Client: The target is a bacterial DUF433 domain-containing protein: MTSIVRIVHSDPDILGGTPVFVGTRVPIRTLLDYLETGDSLNVFLEHFPSVSREQAIAVTVISL

The starting nanobody, numbered sequentially, is: QVQLQESGGGLVQAGGSLRLSCAASERISSALAMGWFRQGPGKEREFAAAINSFDGSTYYADSVKGRFTISRDNDKNTVYLQMNSLKPDDTAVYYCAAGPLIDDDSGLEESLVIYWGQGTQVTVSS

Co-folded model of the target and the binder:
């Protein structure tokens, strides 16, 4: 099981410390917002190609 | 895919008003906000205003608060920027943009914008 520390990163120099997918500037909250408003994981990944499918799935598993 | 089309730019005298429109060619995800950036002569592009697609919350840069008002027509996938009390420093190319909001107190983040318009020139003469 992938730990949260290897999926999510917080750095004051990245969007004021907003939690992002490791290696990206994409907030993990943005994925959750897509899913909560009824957009698919595939649509999210198309919009934010710096995030891998594996990272997105891992966040959903850990957050749920 | 989604295209943003700005309109309403032009020449206006200081103290005047102008209304910008931005129409999206199709519905934009409710997880995103729509808004405006602007780039003045010799300046970096900066955030001006945004409106949350889900709850209609509005966000403004300090330089435009109280003078600019953003609004949205959900039926037409269109946002508007009402610009009042215009100053020469408001002279810029105004770009419509769509992307995520970072938090409740922030506007759009330029590096996360998914859709950009082509820009419309606003010139405020003395």
């Amino acid at each position: 099981m992938t730990s949260i520390v290897r999926i999510v990163h917080s750095d004051p120099d990245i969007l004021g410390g907003t939690p992002v997918f490791v290696g990206t500037r994409v907030p993990i909250r943005t994925l959750l917002d897509y899913l909560e408003t009824g957009d698919s994981l595939n649509v999210f990944l198309e919009h934010f190609p710096s995030v891998s499918r594996e990272q997105a799935i891992a966040v959903t598993v850990i957050s749920l | 895919q989604v295209q943003l089309q700005e309109s309403g730019g032009g020449l206006v005298q200081a103290g005047g008003s102008l209304r910008l429109s931005c129409a999206a060619s199709e519905r934009i995800s409710s997880a995103l906000a729509m808004g405006w950036f602007r780039q003045g002569p010799g300046k970096e592009r900066e955030f001006a205003a945004a409106i949350n697609s889900f709850d209609g919350s509005t966000y403004y840069a300090d330089s435009v608060k109280g003078r600019f008002t953003i609004s949205r027509d959900n039926d037409k996938n269109t946002v508007y920027l009402q610009m009042n009390s215009l100053k020469p420093d408001d002279t810029a190319v105004y770009y419509c943009a769509a992307g995520p909001l970072i938090d409740d107190d922030s506007g759009l983040e330029e590096s996360l914008v998914i859709y950009w318009g082509q820009g419309t020139q606003v010139t405020v003469s003395s």

Consultant: The structures here are computed rather than measured, so every effect on binding is a prediction.

Client: What happens to the nanobody with glycine in place of Ala31 in CDR1 and leucine in place of Ile102 in CDR3?

Consultant: The modelled interface deteriorates. Ala31 rests against the target's Asp33 and Tyr34, whereas glycine offers a backbone hydrogen bond to Thr37. Leucine loses isoleucine's hold on the target's Leu15 and Thr18. Either loss of packing could be responsible, and the starting design stays.

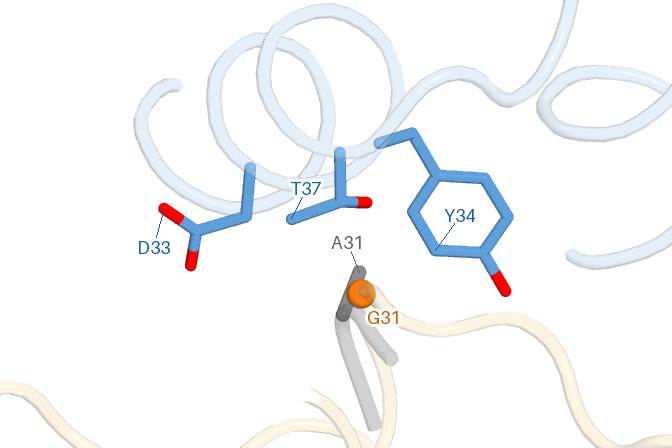
Glycine in place of Ala31 near Asp33, Tyr34 and Thr37, with the old side chain gray, the new residue orange and the target's residues blue. The close-ups each come from a single predicted structure, whose polar contacts are dashed; the text goes by what most predictions agree on, which may be fewer bonds.

Client: And glutamate in place of Ile102, alone?

Consultant: That is predicted to impair binding. The isoleucine's contacts give way to an uncertain binding arrangement. A charge probably makes a poor neighbour for the target's nonpolar Leu15.

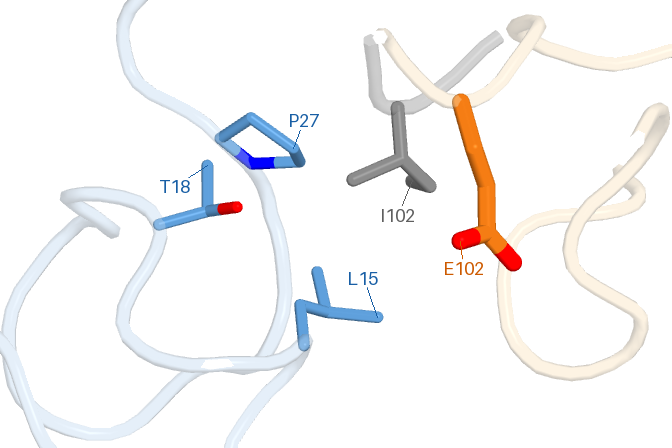
Glutamate in place of Ile102, with the target's Leu15, Thr18 and Pro27.

Client: What about asparagine in place of Ser29 and glycine in place of Ser30, both in CDR1?

Consultant: This candidate comes out behind in the prediction. Asparagine keeps serine's hydrogen bond to the target's Asp39 and adds one to Thr37, and the nanobody's Leu112 reaches the target's Phe48. But glycine only grazes Thr37, where Ser30 sits snugly. Lost packing or a floppier loop may outweigh the gains.

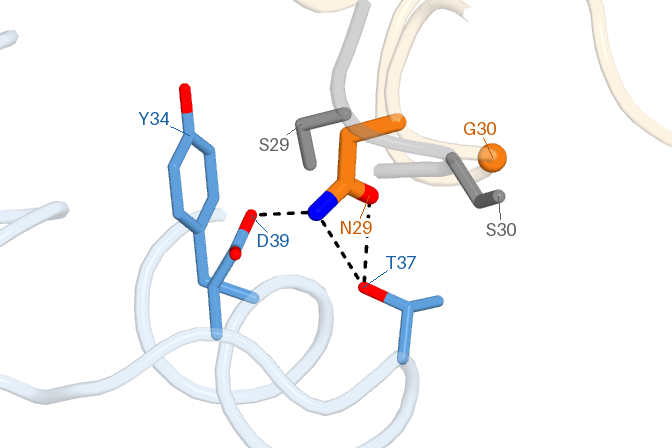
Asparagine in place of Ser29 and glycine in place of Ser30, near the target's Tyr34, Thr37 and Asp39.

Client: Suppose glycine in place of Ser30 comes with phenylalanine in place of Pro100, in CDR3?

Consultant: It underperforms badly in silico, and its position on the target is unresolved. Pro100 normally nestles against the target's Thr30 and Phe48. Removing proline's rigidity while loosening CDR1 could unsettle both loops.

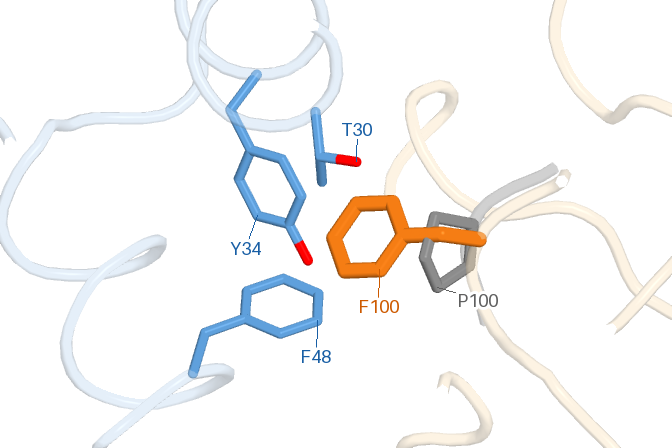
Phenylalanine in place of Pro100, laid onto the earlier pose beside the target's Thr30, Tyr34 and Phe48.

Client: How about serine in place of Leu112 and leucine in place of Tyr115, both in CDR3?

Consultant: Binding is predicted to diminish sharply, with no reliable placement. Leu112 covers the target's Val26 and Pro27, and Tyr115 hydrogen-bonds to its His47. Serine offers little nonpolar surface, and leucine's side chain cannot hydrogen-bond, so both may contribute.

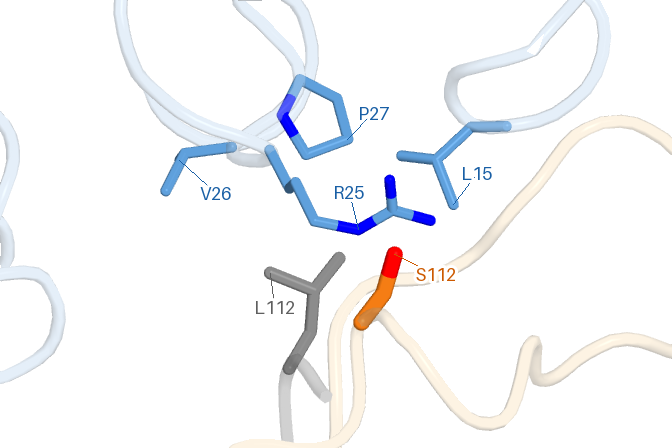
Serine in place of Leu112, with the target's Leu15, Arg25, Val26 and Pro27.

Client: What of asparagine in place of Asp103 and aspartate in place of Glu109, in the same loop?

Consultant: The modelled interface improves, making this the best design so far. Aspartate preserves glutamate's salt bridge to the target's Arg25 and its contact with Leu15. Asn103 brushes the target's Thr18, while Asp103 has no steady partner. A shorter, less mobile acid or one fewer charge might help, but their effects cannot be separated.

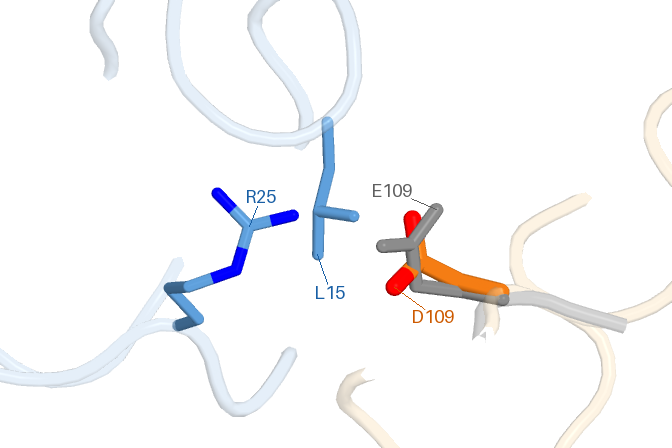
Aspartate in place of Glu109, beside the target's Leu15 and Arg25.

Client: On that design, what does lysine in place of Ser30 do, together with leucine in place of Ile114 in CDR3?

Consultant: The pair is predicted to boost binding, and both carry forward. Lysine still leans on the target's Thr37, and leucine, like isoleucine, lies against its His47 and Phe48. The nanobody's Asn103 gains a backbone hydrogen bond to the target's Arg29, while Tyr115 loses its bond to His47. Lysine's charge may suit the nearby acidic residues, or leucine may fit the rings better.

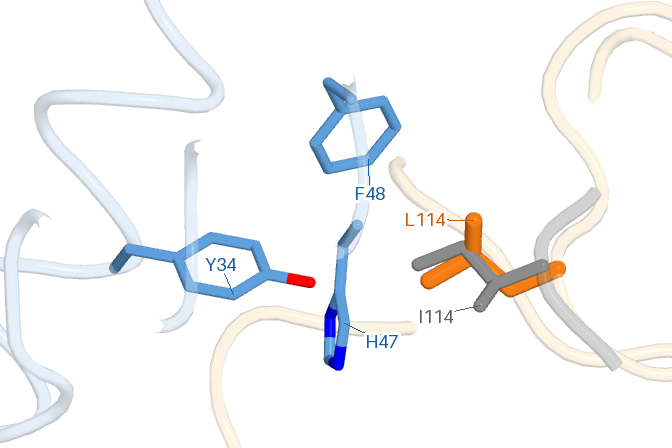
Leucine in place of Ile114, with the target's Tyr34, His47 and Phe48.

Client: And valine in place of Leu112 with phenylalanine in place of Tyr115?

Consultant: That comes out far behind in the prediction. Valine meets the target's Leu15 and Arg25 instead of Val26 and Pro27, and residue 115 only skims His47 either way. The nanobody's Ser29 gains contact with the target's Tyr34, but Ile102 leaves Thr18 and Asn103 loses its bond to Arg29. CDR3 seems to sit differently, perhaps because valine lacks leucine's reach.

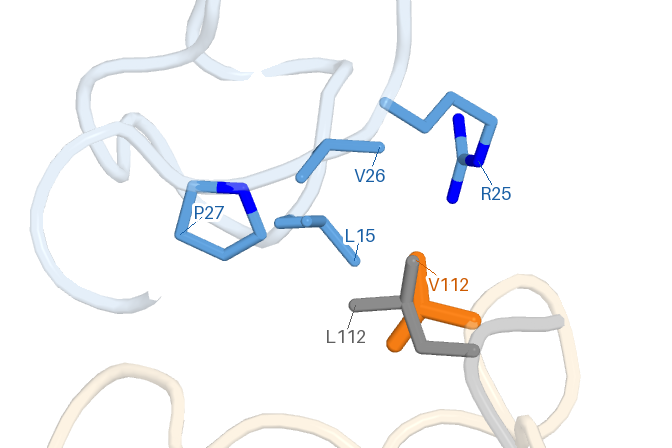
Valine in place of Leu112, among the target's Leu15, Arg25, Val26 and Pro27.

Client: What about phenylalanine in place of Leu32, in CDR1?

Consultant: The modelled interface deteriorates greatly. Both side chains touch the target's Tyr34, but the nanobody's Phe54 now loses the target's Thr37, and Asn103 loses its bond to Arg29. The larger ring may push other loops out of position.

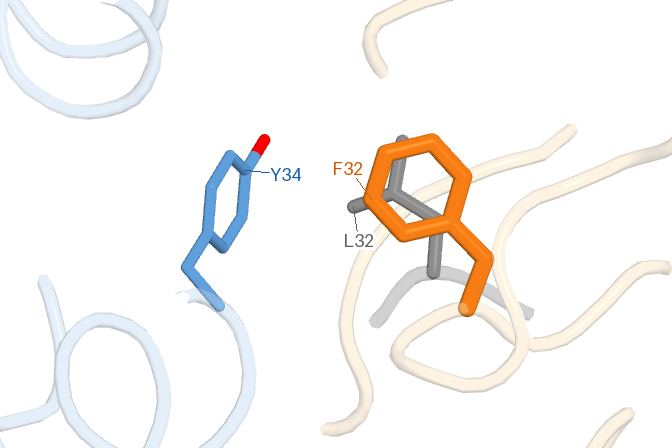
Phenylalanine in place of Leu32, beside the target's Tyr34.

Client: How does isoleucine in place of Pro100 fare, with aspartate in place of Asn103?

Consultant: It is predicted to impair binding severely, and no dependable complex emerges. At stake are proline's fit against the target's Thr30 and Phe48, and asparagine's hydrogen bonds to Thr18 and Arg29. Earlier designs dock with Asp103, which casts more suspicion on losing proline.

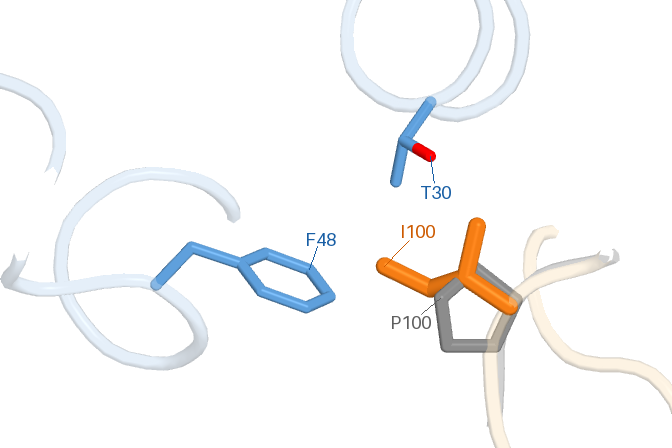
Isoleucine in place of Pro100, laid onto the earlier pose by the target's Thr30 and Phe48.

Client: And phenylalanine in place of Leu112, by itself?

Consultant: In silico it underperforms by a wide margin. Leucine's seat on the target's Val26 and Pro27 gives way to uncertain docking. Since both side chains are hydrophobic, this site apparently demands a particular shape too.

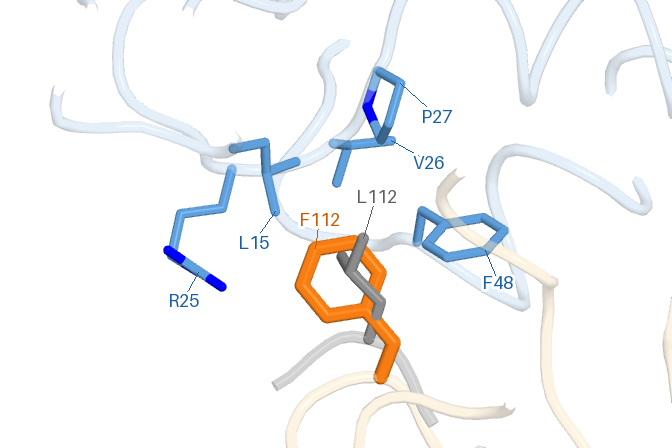
Phenylalanine in place of Leu112, with the target's Leu15, Arg25, Val26, Pro27 and Phe48.

Client: What about leucine in place of Ser29?

Consultant: This is predicted to improve binding, and becomes the best design so far. Serine's hydrogen bond to the target's Asp39 is traded for packing against Tyr34 and Asp39. Covering the tyrosine ring is plausibly worth more than a polar bond that water can also supply.

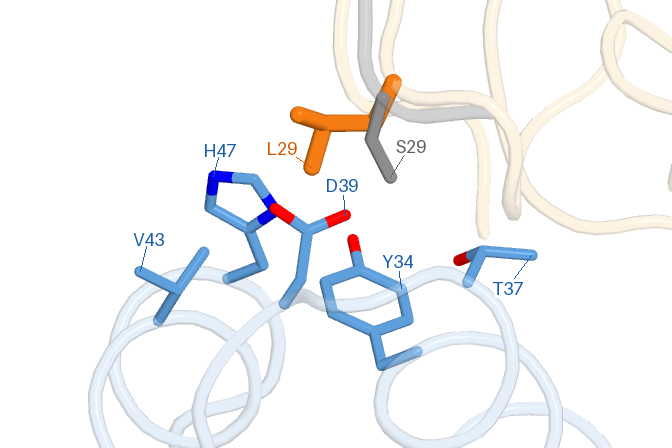
Leucine in place of Ser29, near the target's Tyr34, Thr37, Asp39, Val43 and His47.

Client: Then leucine in place of Ala31, with lysine in place of Ile102?

Consultant: Predicted binding diminishes steeply, and the nanobody finds no settled position. Leucine may crowd alanine's spot by the target's Asp33 and Tyr34, while lysine brings a charge to isoleucine's spot by Leu15 and Thr18.

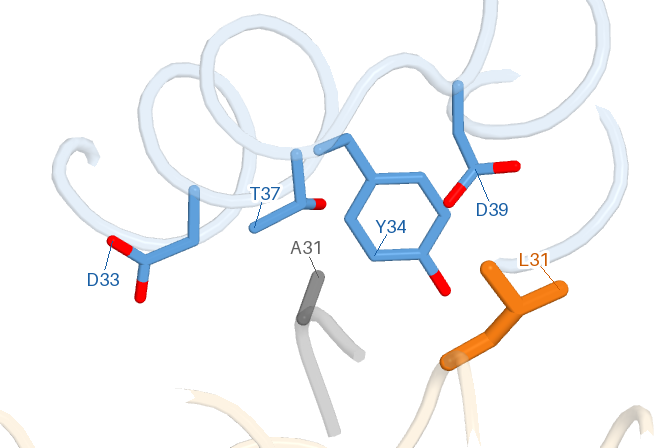
Leucine in place of Ala31, laid onto the earlier pose near the target's Asp33, Tyr34, Thr37 and Asp39.

Client: What does glycine in place of Leu114 do?

Consultant: The candidate falls far behind in the prediction, with its docking in doubt. Glycine removes the side chain lying against the target's His47 and Phe48, suggesting that those rings need a nonpolar partner.

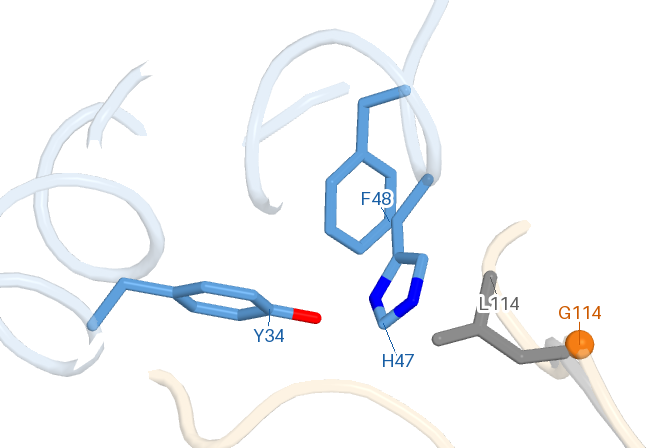
Glycine in place of Leu114, laid onto the earlier pose with the target's Tyr34, His47 and Phe48.

Client: And methionine in place of Pro100 with glutamate in place of Leu112?

Consultant: The modelled interface deteriorates drastically, leaving no trustworthy arrangement. A flexible chain replaces the rigid ring by the target's Thr30 and Phe48, and an acid replaces the leucine by nonpolar Val26 and Pro27. Either could be enough.

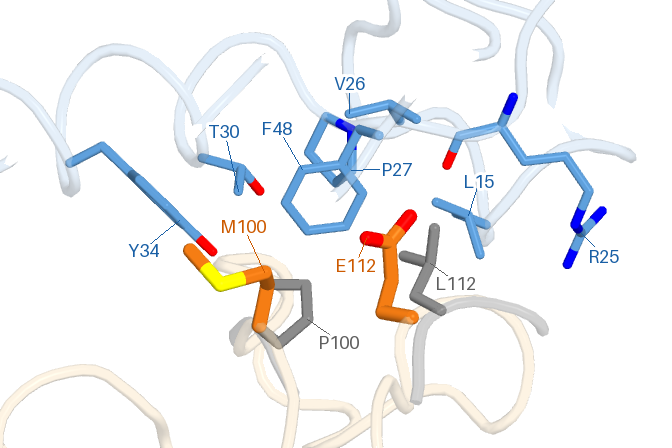
Methionine in place of Pro100 and glutamate in place of Leu112, laid onto the earlier pose near the target's Val26, Pro27, Thr30 and Phe48.

Client: How about histidine in place of Ala31 and tyrosine in place of Leu112?

Consultant: Together they are predicted to impair binding heavily, and where the nanobody sits is unclear. Both rings may be too bulky, one for alanine's space by the target's Asp33 and Tyr34, the other for leucine's by Val26 and Pro27.

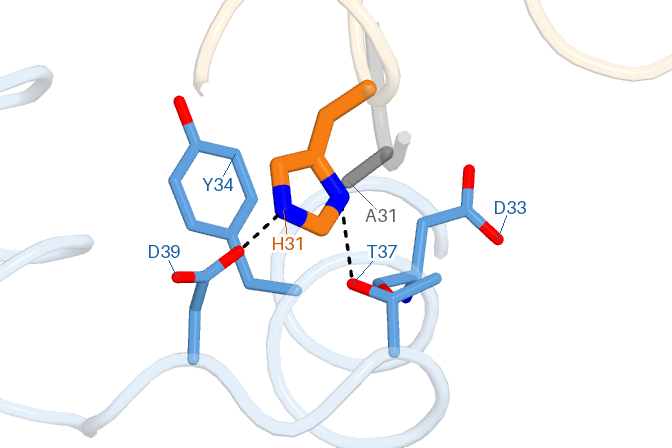
Histidine in place of Ala31, with the target's Asp33, Tyr34, Thr37 and Asp39.

Client: What about aspartate in place of Phe54, in CDR2?

Consultant: Predicted binding is about the same, so the best design so far keeps phenylalanine. The ring rests on the target's Thr37, which aspartate scarcely reaches. That contact appears to contribute little.

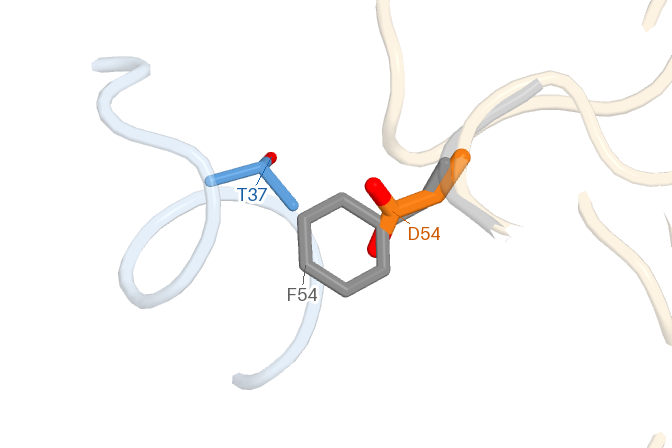
Aspartate in place of Phe54, beside the target's Thr37.

Client: And phenylalanine in place of Ala31?

Consultant: It strongly underperforms in silico. The ring keeps alanine's contacts with the target's Asp33 and Tyr34 and adds Thr37. However, the nanobody's Leu32, Phe54 and Ile102 lose Tyr34, Thr37 and Thr18 respectively, as though the bulk wedges the surfaces apart.

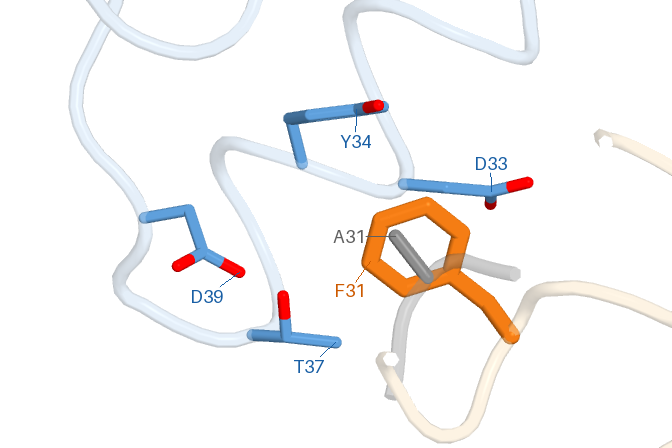
Phenylalanine in place of Ala31, against the target's Asp33, Tyr34, Thr37 and Asp39.

Client: Which design is best overall?

Consultant: The one carrying Leu29, Lys30, Asn103, Asp109 and Leu114. It comes out far ahead of the start in the prediction, with a confidently modelled interface: QVQLQESGGGLVQAGGSLRLSCAASERILKALAMGWFRQGPGKEREFAAAINSFDGSTYYADSVKGRFTISRDNDKNTVYLQMNSLKPDDTAVYYCAAGPLINDDSGLDESLVLYWGQGTQVTVSS

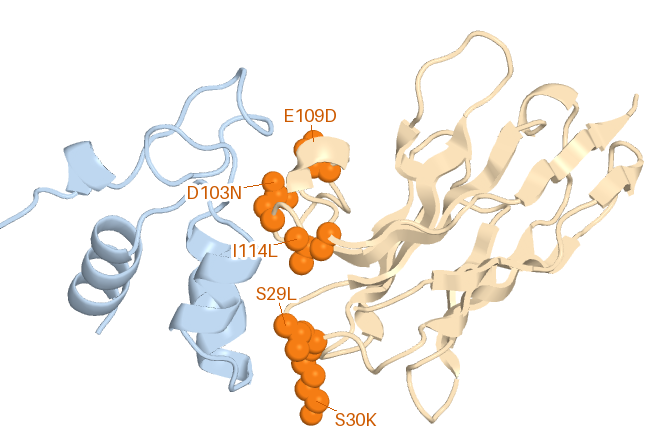
The final complex, with the target pale blue, the nanobody pale orange and side chains that differ from the start as orange spheres.

Client: So what does this target want from a binder?

Consultant: The predictions favor closely fitted nonpolar side chains. In CDR3, that means Leu112 on the target's Val26 and Pro27, Leu114 on His47 and Phe48, and Ile102 on Leu15 and Thr18. Pro100 on Thr30 and Phe48 also looks important, though it is only replaced in paired changes. In CDR1, they favor Leu29, a small Ala31 and Leu32 around the target's Tyr34, with Lys30 against Thr37.

Polar partners serve the target's arginines: the nanobody's Asp109 and Ser111 engage Arg25, while Asp104 and the backbone of Asn103 engage Arg29. Position 54 seems more forgiving.

The predictions argue against aromatic bulk at 31, 32 or 112, charge at 102, and stripping away the side chain at 114. A new contact counts for little if it displaces those around it.